# Interface chemistry of a nanobody against a MarR-type protein

The target was a protein containing a MarR-type helix-turn-helix domain, from the Bacteroidota/Chlorobiota group. Its binding site was largely helical, and the binder was a 125-residue nanobody, numbered here sequentially rather than by an antibody scheme.

Target sequence: MNQTYSTCVAMERASDLFLSLHNLNAKLMKSMDAHLSMHGISFTEYHILHTLSEASNQTMSRIDLARSVELSASGVTRLIAPMEKLGMVKKEKHPRDARKSLVKLSDSGQRVLEDSSVTFNETSATLFVTLSETQQSKMNQLCARVKR

Starting nanobody: QVQLVETGGGLVQTGGSLRLSCKASGRTDSINAMGWFRQAPGKERDFVAKIRVYTGGTTYADSVKGRFTISRDNASNMVYLLMNNLKPEDTAVYYCAAAKLIYYNPRKPEAYDYWGQGTQVTVSS

The two are predicted to dock like this:
């Protein structure tokens, strides 16, 4: 009977939640980028280094890397170029398809990842300091329940 | 404050399969990753697989990729390792491990805060 009213209120709450998460993420990213800048990298570059470190032989195709860090293939290419110039990653040819480009974590990149991981963990703890351990865990659980 | 208990080990023939289970209890709400390591006699603990608790992201050692599958049941705090196409080289004590924080290198034992007592897996010829 009151389906239309209840549906409108639910849609407004979901839209407010989306905007809140968007704004929160923007503020968190700005702060994280600022703290990671002491290591010469952004969070997105940190994420690339970390993802490569977990990959087989610390090597991934650009397409797989883009999927893993939620970027377009062109977005990854734009980030990888300066990272290679700084020696943090290396480009390699795919052993079975010379047209495919592989990205490998270098020894220097591994060092940058080690140092920046301390900053990443400390900054993350600071960003969420007003939330208890239980509240942080509950937020993680709720985020995991969102399908997309 | 977190206890990990492994089950499911045993003796199996080459080519066989086993599923290991790890139950986490205690203050599990602070755990962000769980994984498996293995240790053959006279060797160091080697990374096998890891799963991130909240994202579900998985990482595997090269030697097991394509044969082993790590999974997690969110409701029960259970982590599983399905081991297919077992080889004699897979013979080891398998340890469940859990980490509170995401560290730089999740393949190293030092990244993990809690450990189980281990379960023996023996793969016979």
């Amino acid at each position: 009977m009151n389906q239309t009213y209840s549906t409108c209120v639910a849609m407004e709450r979901a839209s407010d939640l989306f905007l809140s998460l968007h704004n929160l993420n923007a503020k968190l990213m700005k702060s994280m980028d600022a703290h990671l800048s002491m290591h010469g990298i952004s969070f997105t570059e940190y994420h690339i280094l970390h993802t490569l470190s977990e990959a087989s032989n610390q090597t991934m195709s650009r397409i797989d890397l883009a999927r893993s860090v939620e970027l377009s293939a062109s977005g990854v290419t734009r980030l990888i170029a300066p990272m290679e110039k700084l020696g943090m990653v290396k480009k390699e040819k795919h052993p079975r398809d010379a047209r495919k480009s592989l990205v490998k974590l270098s020894d220097s990149g591994q060092r940058v990842l080690e140092d920046s991981s301390v900053t990443f963990n400390e900054t993350s703890a600071t960003l969420f300091v007003t939330l208890s351990e239980t509240q942080q865990s509950k937020m993680n659980q709720l985020c995991a329940r969102v399908k997309r | 404050q977190v206890q990990l208990v492994e089950t499911g080990g045993g003796l199996v023939q080459t080519g066989g399969s086993l599923r290991l289970s790890c139950k986490a209890s205690g203050r599990t709400d602070s755990i962000n990753a769980m994984g498996w390591f293995r240790q053959a006699p006279g060797k160091e603990r080697d990374f096998v697989a890891k799963i991130r608790v909240y994202t579900g992201g998985t990482t595997y050692a090269d030697s097991v990729k394509g044969r082993f599958t790590i999974s997690r049941d969110n409701a029960s705090n259970m982590v599983y390792l399905l081991m297919n196409n077992l080889k004699p080289e897979d013979t080891a004590v398998y340890y469940c491990a859990a980490a509170k924080l995401i560290y730089y290198n999740p393949r190293k034992p030092e990244a993990y805060d809690y450990w189980g007592q281990g379960t023996q897996v023996t793969v016979s010829s």

At the outset, the binder's CDR2 met target Glu54 and the helix bearing Ser137, while CDR3 lay against Glu54 and the helix bearing Glu114. All structures and binding changes were computed from predicted interfaces, and none was measured. Each round altered the parent sequence, meaning the best design so far, and was compared with it.

## CDR3 along the Gln110 helix and the Ala55 loop

The first round evaluated Y103T/Y104A/N105Y, and this binder was predicted to bind far more strongly than the starting nanobody. In CDR3, Tyr103 had only grazed target His50 and Asn121, whereas Thr103 made a backbone hydrogen bond to His50. Ala104 gave up the tyrosine's contact with target Ser117, still packed against Leu113 and Glu114, and bonded through its backbone to Gln110. Tyr105, succeeding an asparagine that scarcely reached Gln110, lay against Gln110 and Glu114 and hydrogen-bonded to the latter.

Binder Ile102 also gained contact with target His50 and Phe120, and binder Pro106 with Ser53. Smaller side chains at 103 and 104 may have let the loop settle closer, although the replacements were not separated. All three were carried forward.

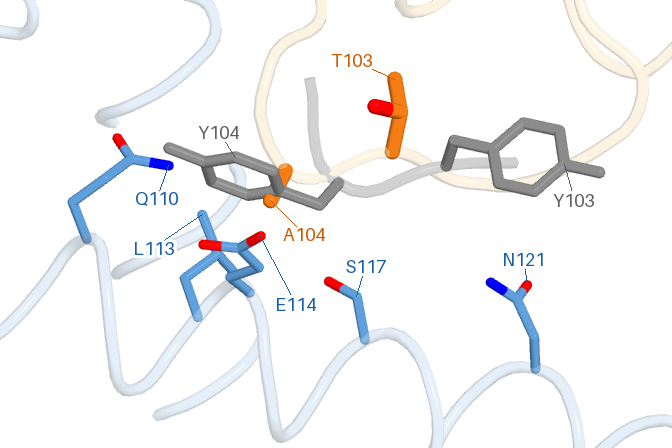
Y104A and Y103T near target Gln110, Leu113, Glu114, Ser117 and Asn121, with old side chains in gray, new ones in orange and target residues in blue. Throughout, dashed lines are the polar contacts of just the one model drawn; the discussion ignores those that don't recur across predictions.

R107Y rendered the binder far less potent in the prediction. Arg107 of CDR3 had hydrogen-bonded to the backbone of target Glu54 and rested against Glu54, Ala55 and Ser56. With tyrosine, no reliable pose emerged. A rigid ring probably could not reproduce the reach and hydrogen bonding of arginine.

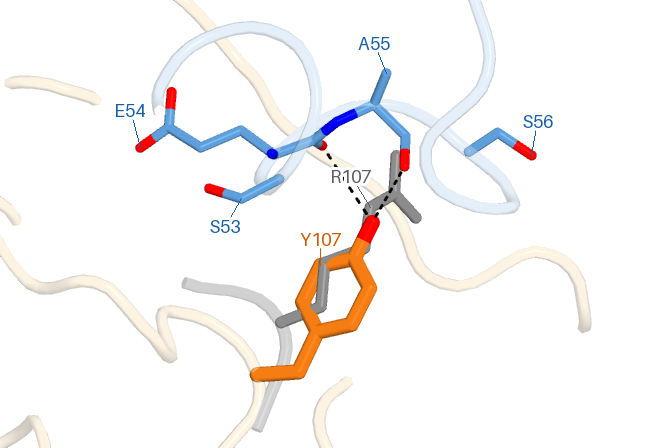
R107Y beside target Ser53, Glu54, Ala55 and Ser56.

Bearing the Y105K replacement, the binder was expected to bind less strongly. Lysine still lay against target Gln110 and Glu114, and it turned the hydrogen bond with Glu114 into a salt bridge. Pairing the charges evidently did not compensate for losing the broad aromatic surface, so Tyr105 stayed.

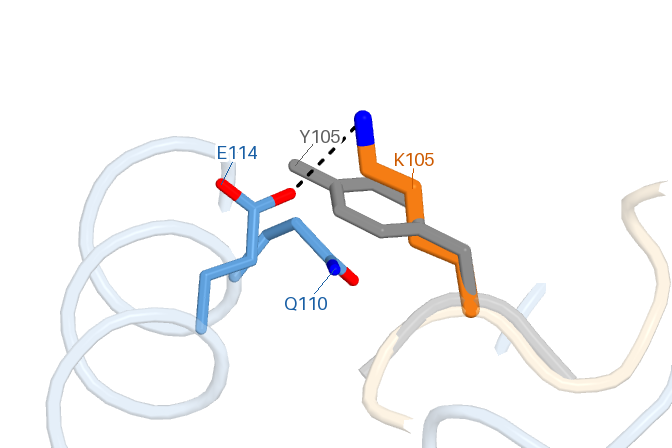
Y105K beside target Gln110 and Glu114.

## CDR2 and CDR3 across the site

Following Y54T/L101N/P106E, the complex showed severely impaired predicted binding. In the parent sequence, Tyr54 of CDR2 had hydrogen-bonded to target Ser137 and leaned on Asn140. In CDR3, Leu101 had packed against Asn121, and Pro106 against Ser53 and Glu54. The variant could not be placed confidently. Shortening the tyrosine, making the leucine polar and putting an acid beside target Glu54 were all plausible causes.

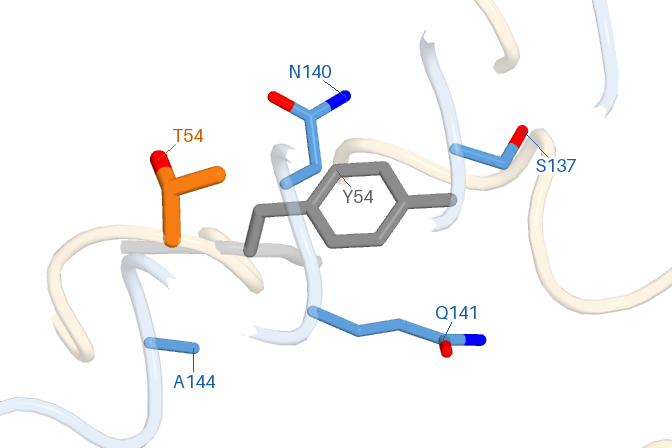
Y54T near target Ser137, Asn140, Gln141 and Ala144.

Relative to the parent sequence, Y54D/T103P/P106S made a much poorer binder in the model, again without a dependable pose. Aspartate offered far less reach than Tyr54 toward target Ser137 and Asn140. Proline, which has no amide hydrogen, may have disturbed the backbone bond from position 103 to target His50, while serine removed the ring that had met Ser53 and Glu54.

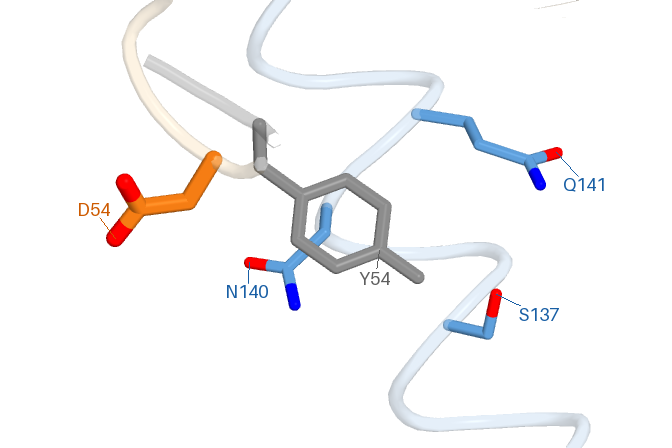
Y54D near target Ser137, Asn140 and Gln141, with the variant laid onto the earlier design's pose.

The result for Y54H/A104P/R107Y was far poorer predicted binding, and the pose was unresolved. R107Y had been enough to cause this alone, so little could be learned about histidine facing target Ser137, or about proline where binder Ala104 had bonded to target Gln110.

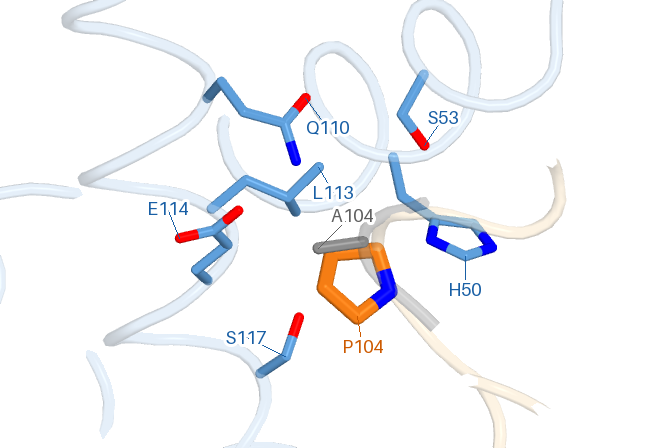
A104P among target His50, Ser53, Gln110, Leu113, Glu114 and Ser117.

The next round evaluated T59V/A104I/P106T, which was predicted to bind far more weakly and yielded no trustworthy pose. Thr59 of CDR2 had only brushed target Glu54, so the CDR3 replacements were the likelier causes. Branched isoleucine may have crowded target Leu113 and Glu114 where alanine had fitted, and threonine lacked the backbone restraint of Pro106.

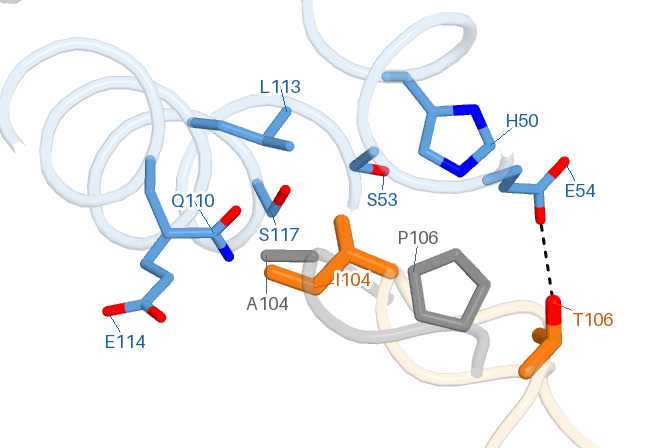
A104I and P106T among target His50, Ser53, Glu54, Gln110, Leu113, Glu114 and Ser117.

## CDR1 and CDR2 at the Glu133 helix

R27K/Y54T/T59Y rendered the binder less potent in the model. Arg27 of CDR1 had formed a salt bridge with target Glu133, but lysine held no steady contact. Thr54 still touched target Asn140 but lost the hydrogen bond to Ser137. These losses apparently outweighed the new packing of Tyr59 on target Glu54 and the end of a close approach between binder Asp29 and target Glu133. Since a pose survived, Y54T probably did not by itself explain the collapse of Y54T/L101N/P106E.

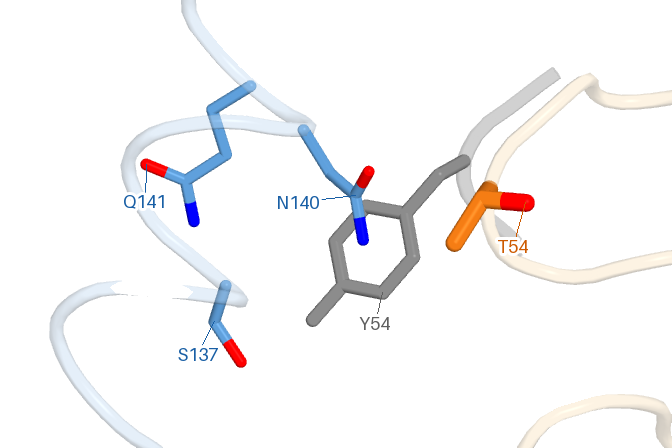
Y54T beside target Ser137, Asn140 and Gln141.

Bearing D29L, the binder was predicted to bind more strongly. Asp29 of CDR1 had held its negative charge near that of target Glu133, whereas leucine packed against Glu133 and Ser137. The gain plausibly came from exchanging repulsion for contact, since the carbon chain of a glutamate can support a nonpolar neighbor. This variant became the parent sequence.

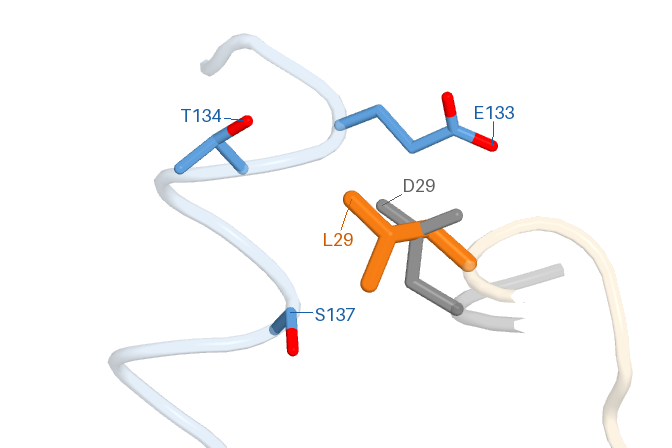
D29L beside target Glu133, Thr134 and Ser137.

Following Y54F/L101I/R107Y, computed binding was greatly impaired and no credible pose remained. Binder Tyr54 had been resting on target Asn140, and Leu101 on Asn121. Both received conservative replacements, but any effect was obscured by R107Y, which again removed the arginine bonded to the backbone of target Glu54.

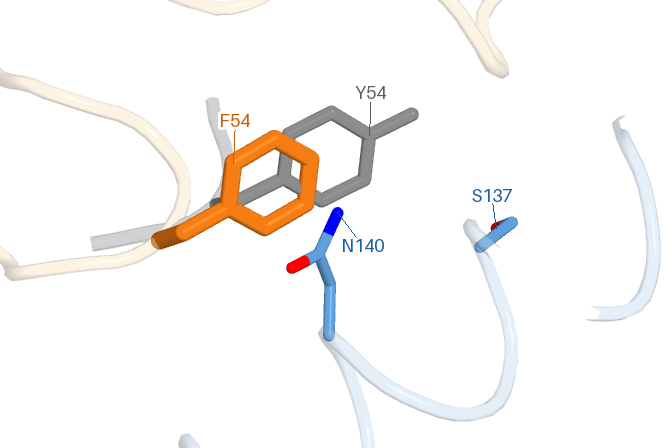
Y54F beside target Ser137 and Asn140.

## Contacts around Glu114, Glu54 and His50

Relative to the parent sequence, Y105N made a far poorer predicted binder. The restored asparagine hydrogen-bonded to target Gln110 and Glu114, but lost the tyrosine's packing against both. This reversion isolated one replacement from the first round and suggested that covering the helix mattered more here than polar bonds alone.

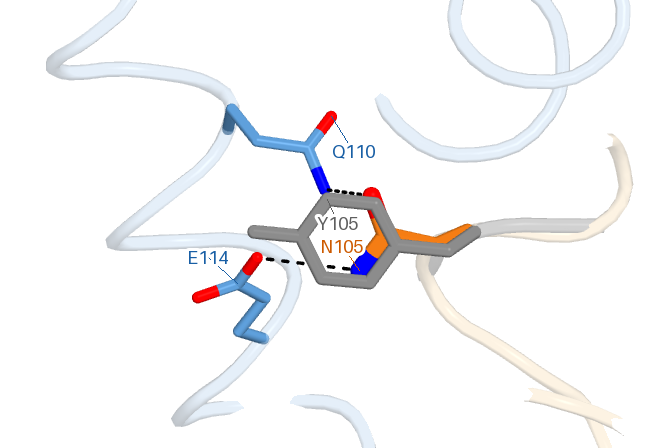
Y105N beside target Gln110 and Glu114.

For R52Y/V53W/A99L, the outcome was improved predicted binding. Arg52 of CDR2, salt-bridged to target Glu54 in the starting design, by now only skimmed His50 and Glu54. Tyrosine both packed against Glu54 and hydrogen-bonded to it. Binder Thr59 also gained a hydrogen bond to Glu54, and binder Tyr54 came to rest on target Gln141.

Positions 53 in CDR2 and 99 in CDR3 had no steady target contact before or after, so any contribution from them was presumably indirect. Tyr52 offered the clearest explanation but was not tested alone. All three replacements entered the parent sequence.

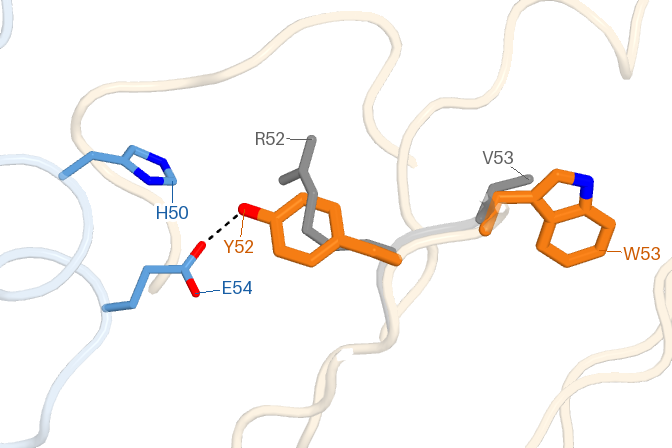
R52Y and V53W near target His50 and Glu54.

A further round evaluated L29A/P106G/R107P, which was expected to bind far more weakly and had no well-defined pose. Alanine shortened the side chain that had covered target Glu133. Glycine and proline removed the CDR3 side chains that had engaged target Ser53, Glu54 and Ser56, and may also have reshaped the loop.

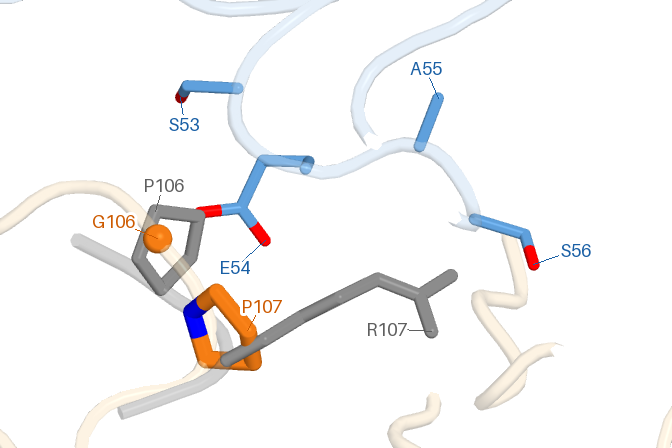
R107P and P106G beside target Ser53, Glu54, Ala55 and Ser56.

R27Y/Y54K/T103E rendered the binder much less potent in the prediction, and its position on the target was uncertain. Tyrosine could not replace the salt bridge from Arg27 to target Glu133, and lysine lacked the ring that had spanned Ser137, Asn140 and Gln141. Glutamate added length and charge where Thr103 had bonded to target His50. Their separate effects remained unknown.

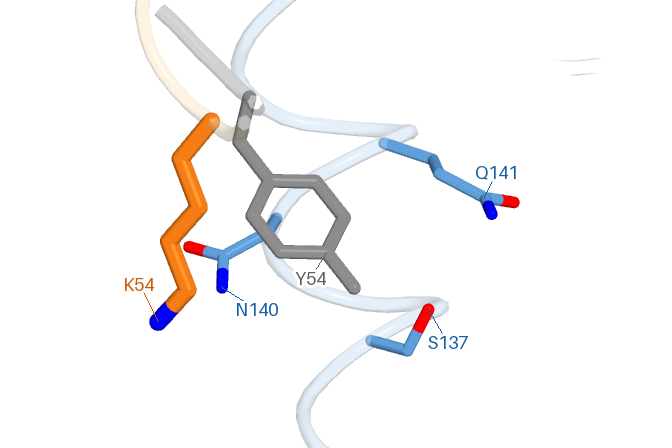
Y54K near target Ser137, Asn140 and Gln141, with the variant laid onto the earlier design's pose.

Bearing Y52L/L101I/I102L, the binder bound less strongly in the model. In CDR3, Ile101 still packed against target Asn121, and Leu102 kept both the contacts with His50 and Phe120 and the backbone bond to Asn121. Leu52, however, lost the tyrosine's hydrogen bond and packing at target Glu54, which was the likeliest source of the decline.

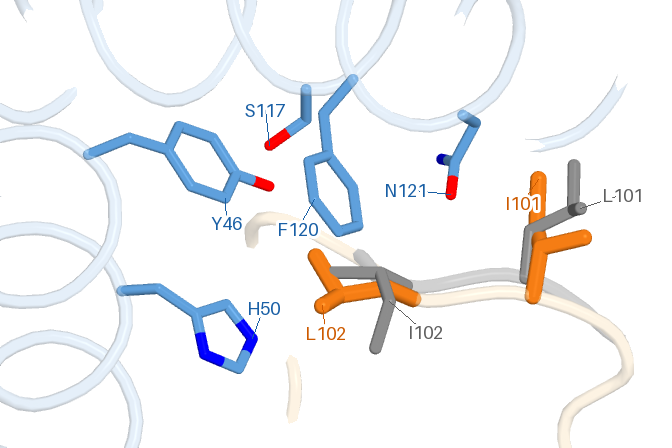
I102L and L101I near target Tyr46, His50, Ser117, Phe120 and Asn121.

Following Y105G, predicted binding was sharply impaired. Glycine hardly reached target Gln110 and lost the tyrosine's hold on Glu114. Binder Ala104 gained a backbone bond to target Ser53, but binder Thr59 lost its bond to Glu54, suggesting a wider shift. As with asparagine, the absence of a side chain large enough to cover the helix appeared costly.

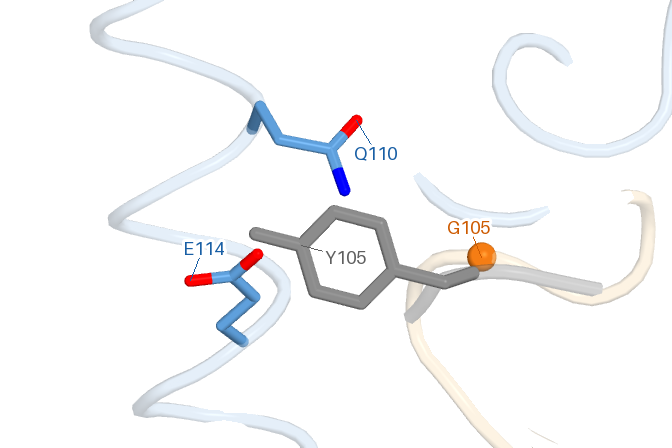
Y105G beside target Gln110 and Glu114.

## The interface as a whole

The best design carried D29L/R52Y/V53W/A99L/Y103T/Y104A/N105Y. It had a confidently modelled interface and was predicted to bind far more strongly than the starting nanobody.

Final nanobody: QVQLVETGGGLVQTGGSLRLSCKASGRTLSINAMGWFRQAPGKERDFVAKIYWYTGGTTYADSVKGRFTISRDNASNMVYLLMNNLKPEDTAVYYCAALKLITAYPRKPEAYDYWGQGTQVTVSS

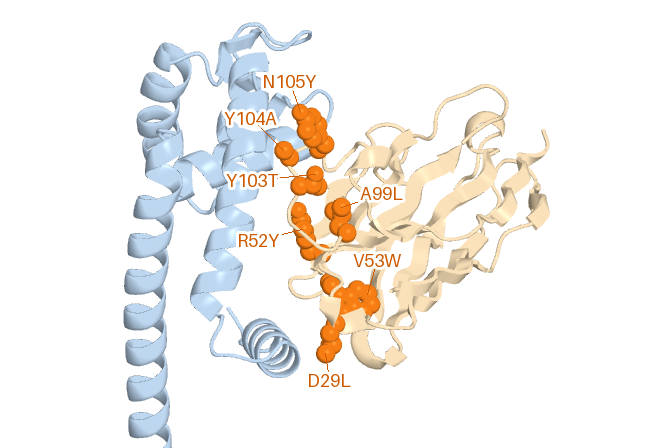
The final complex, with the target in pale blue, the binder in pale orange and side chains that differ from the start as orange spheres.

The predictions favored a CDR3 lying close against the target, with aliphatic residues at 101 and 102 meeting His50, Phe120 and Asn121, and small residues at 103 and 104 bonding through their backbones to His50 and Gln110. The firmest preferences, each tested singly, were tyrosine at 105 over target Gln110 and Glu114, arginine at 107 beside the Glu54 backbone, and leucine rather than aspartate at 29 against Glu133.

Elsewhere, the favored design surrounded target Glu54 with binder Lys50, Tyr52, Thr59 and Pro106. It also kept Arg27 paired with target Glu133, Tyr54 along Ser137, Asn140 and Gln141, and framework Asp62 bonded to Ser56. Combinations that replaced binder Tyr54 or Pro106, or put proline at 103 or 104, all fared worse, though individual blame was uncertain. Above all, the predictions argued against placing an acid beside target Glu133, replacing binder Arg107 with tyrosine, or trading the ring of Tyr105 for a charge or a small side chain.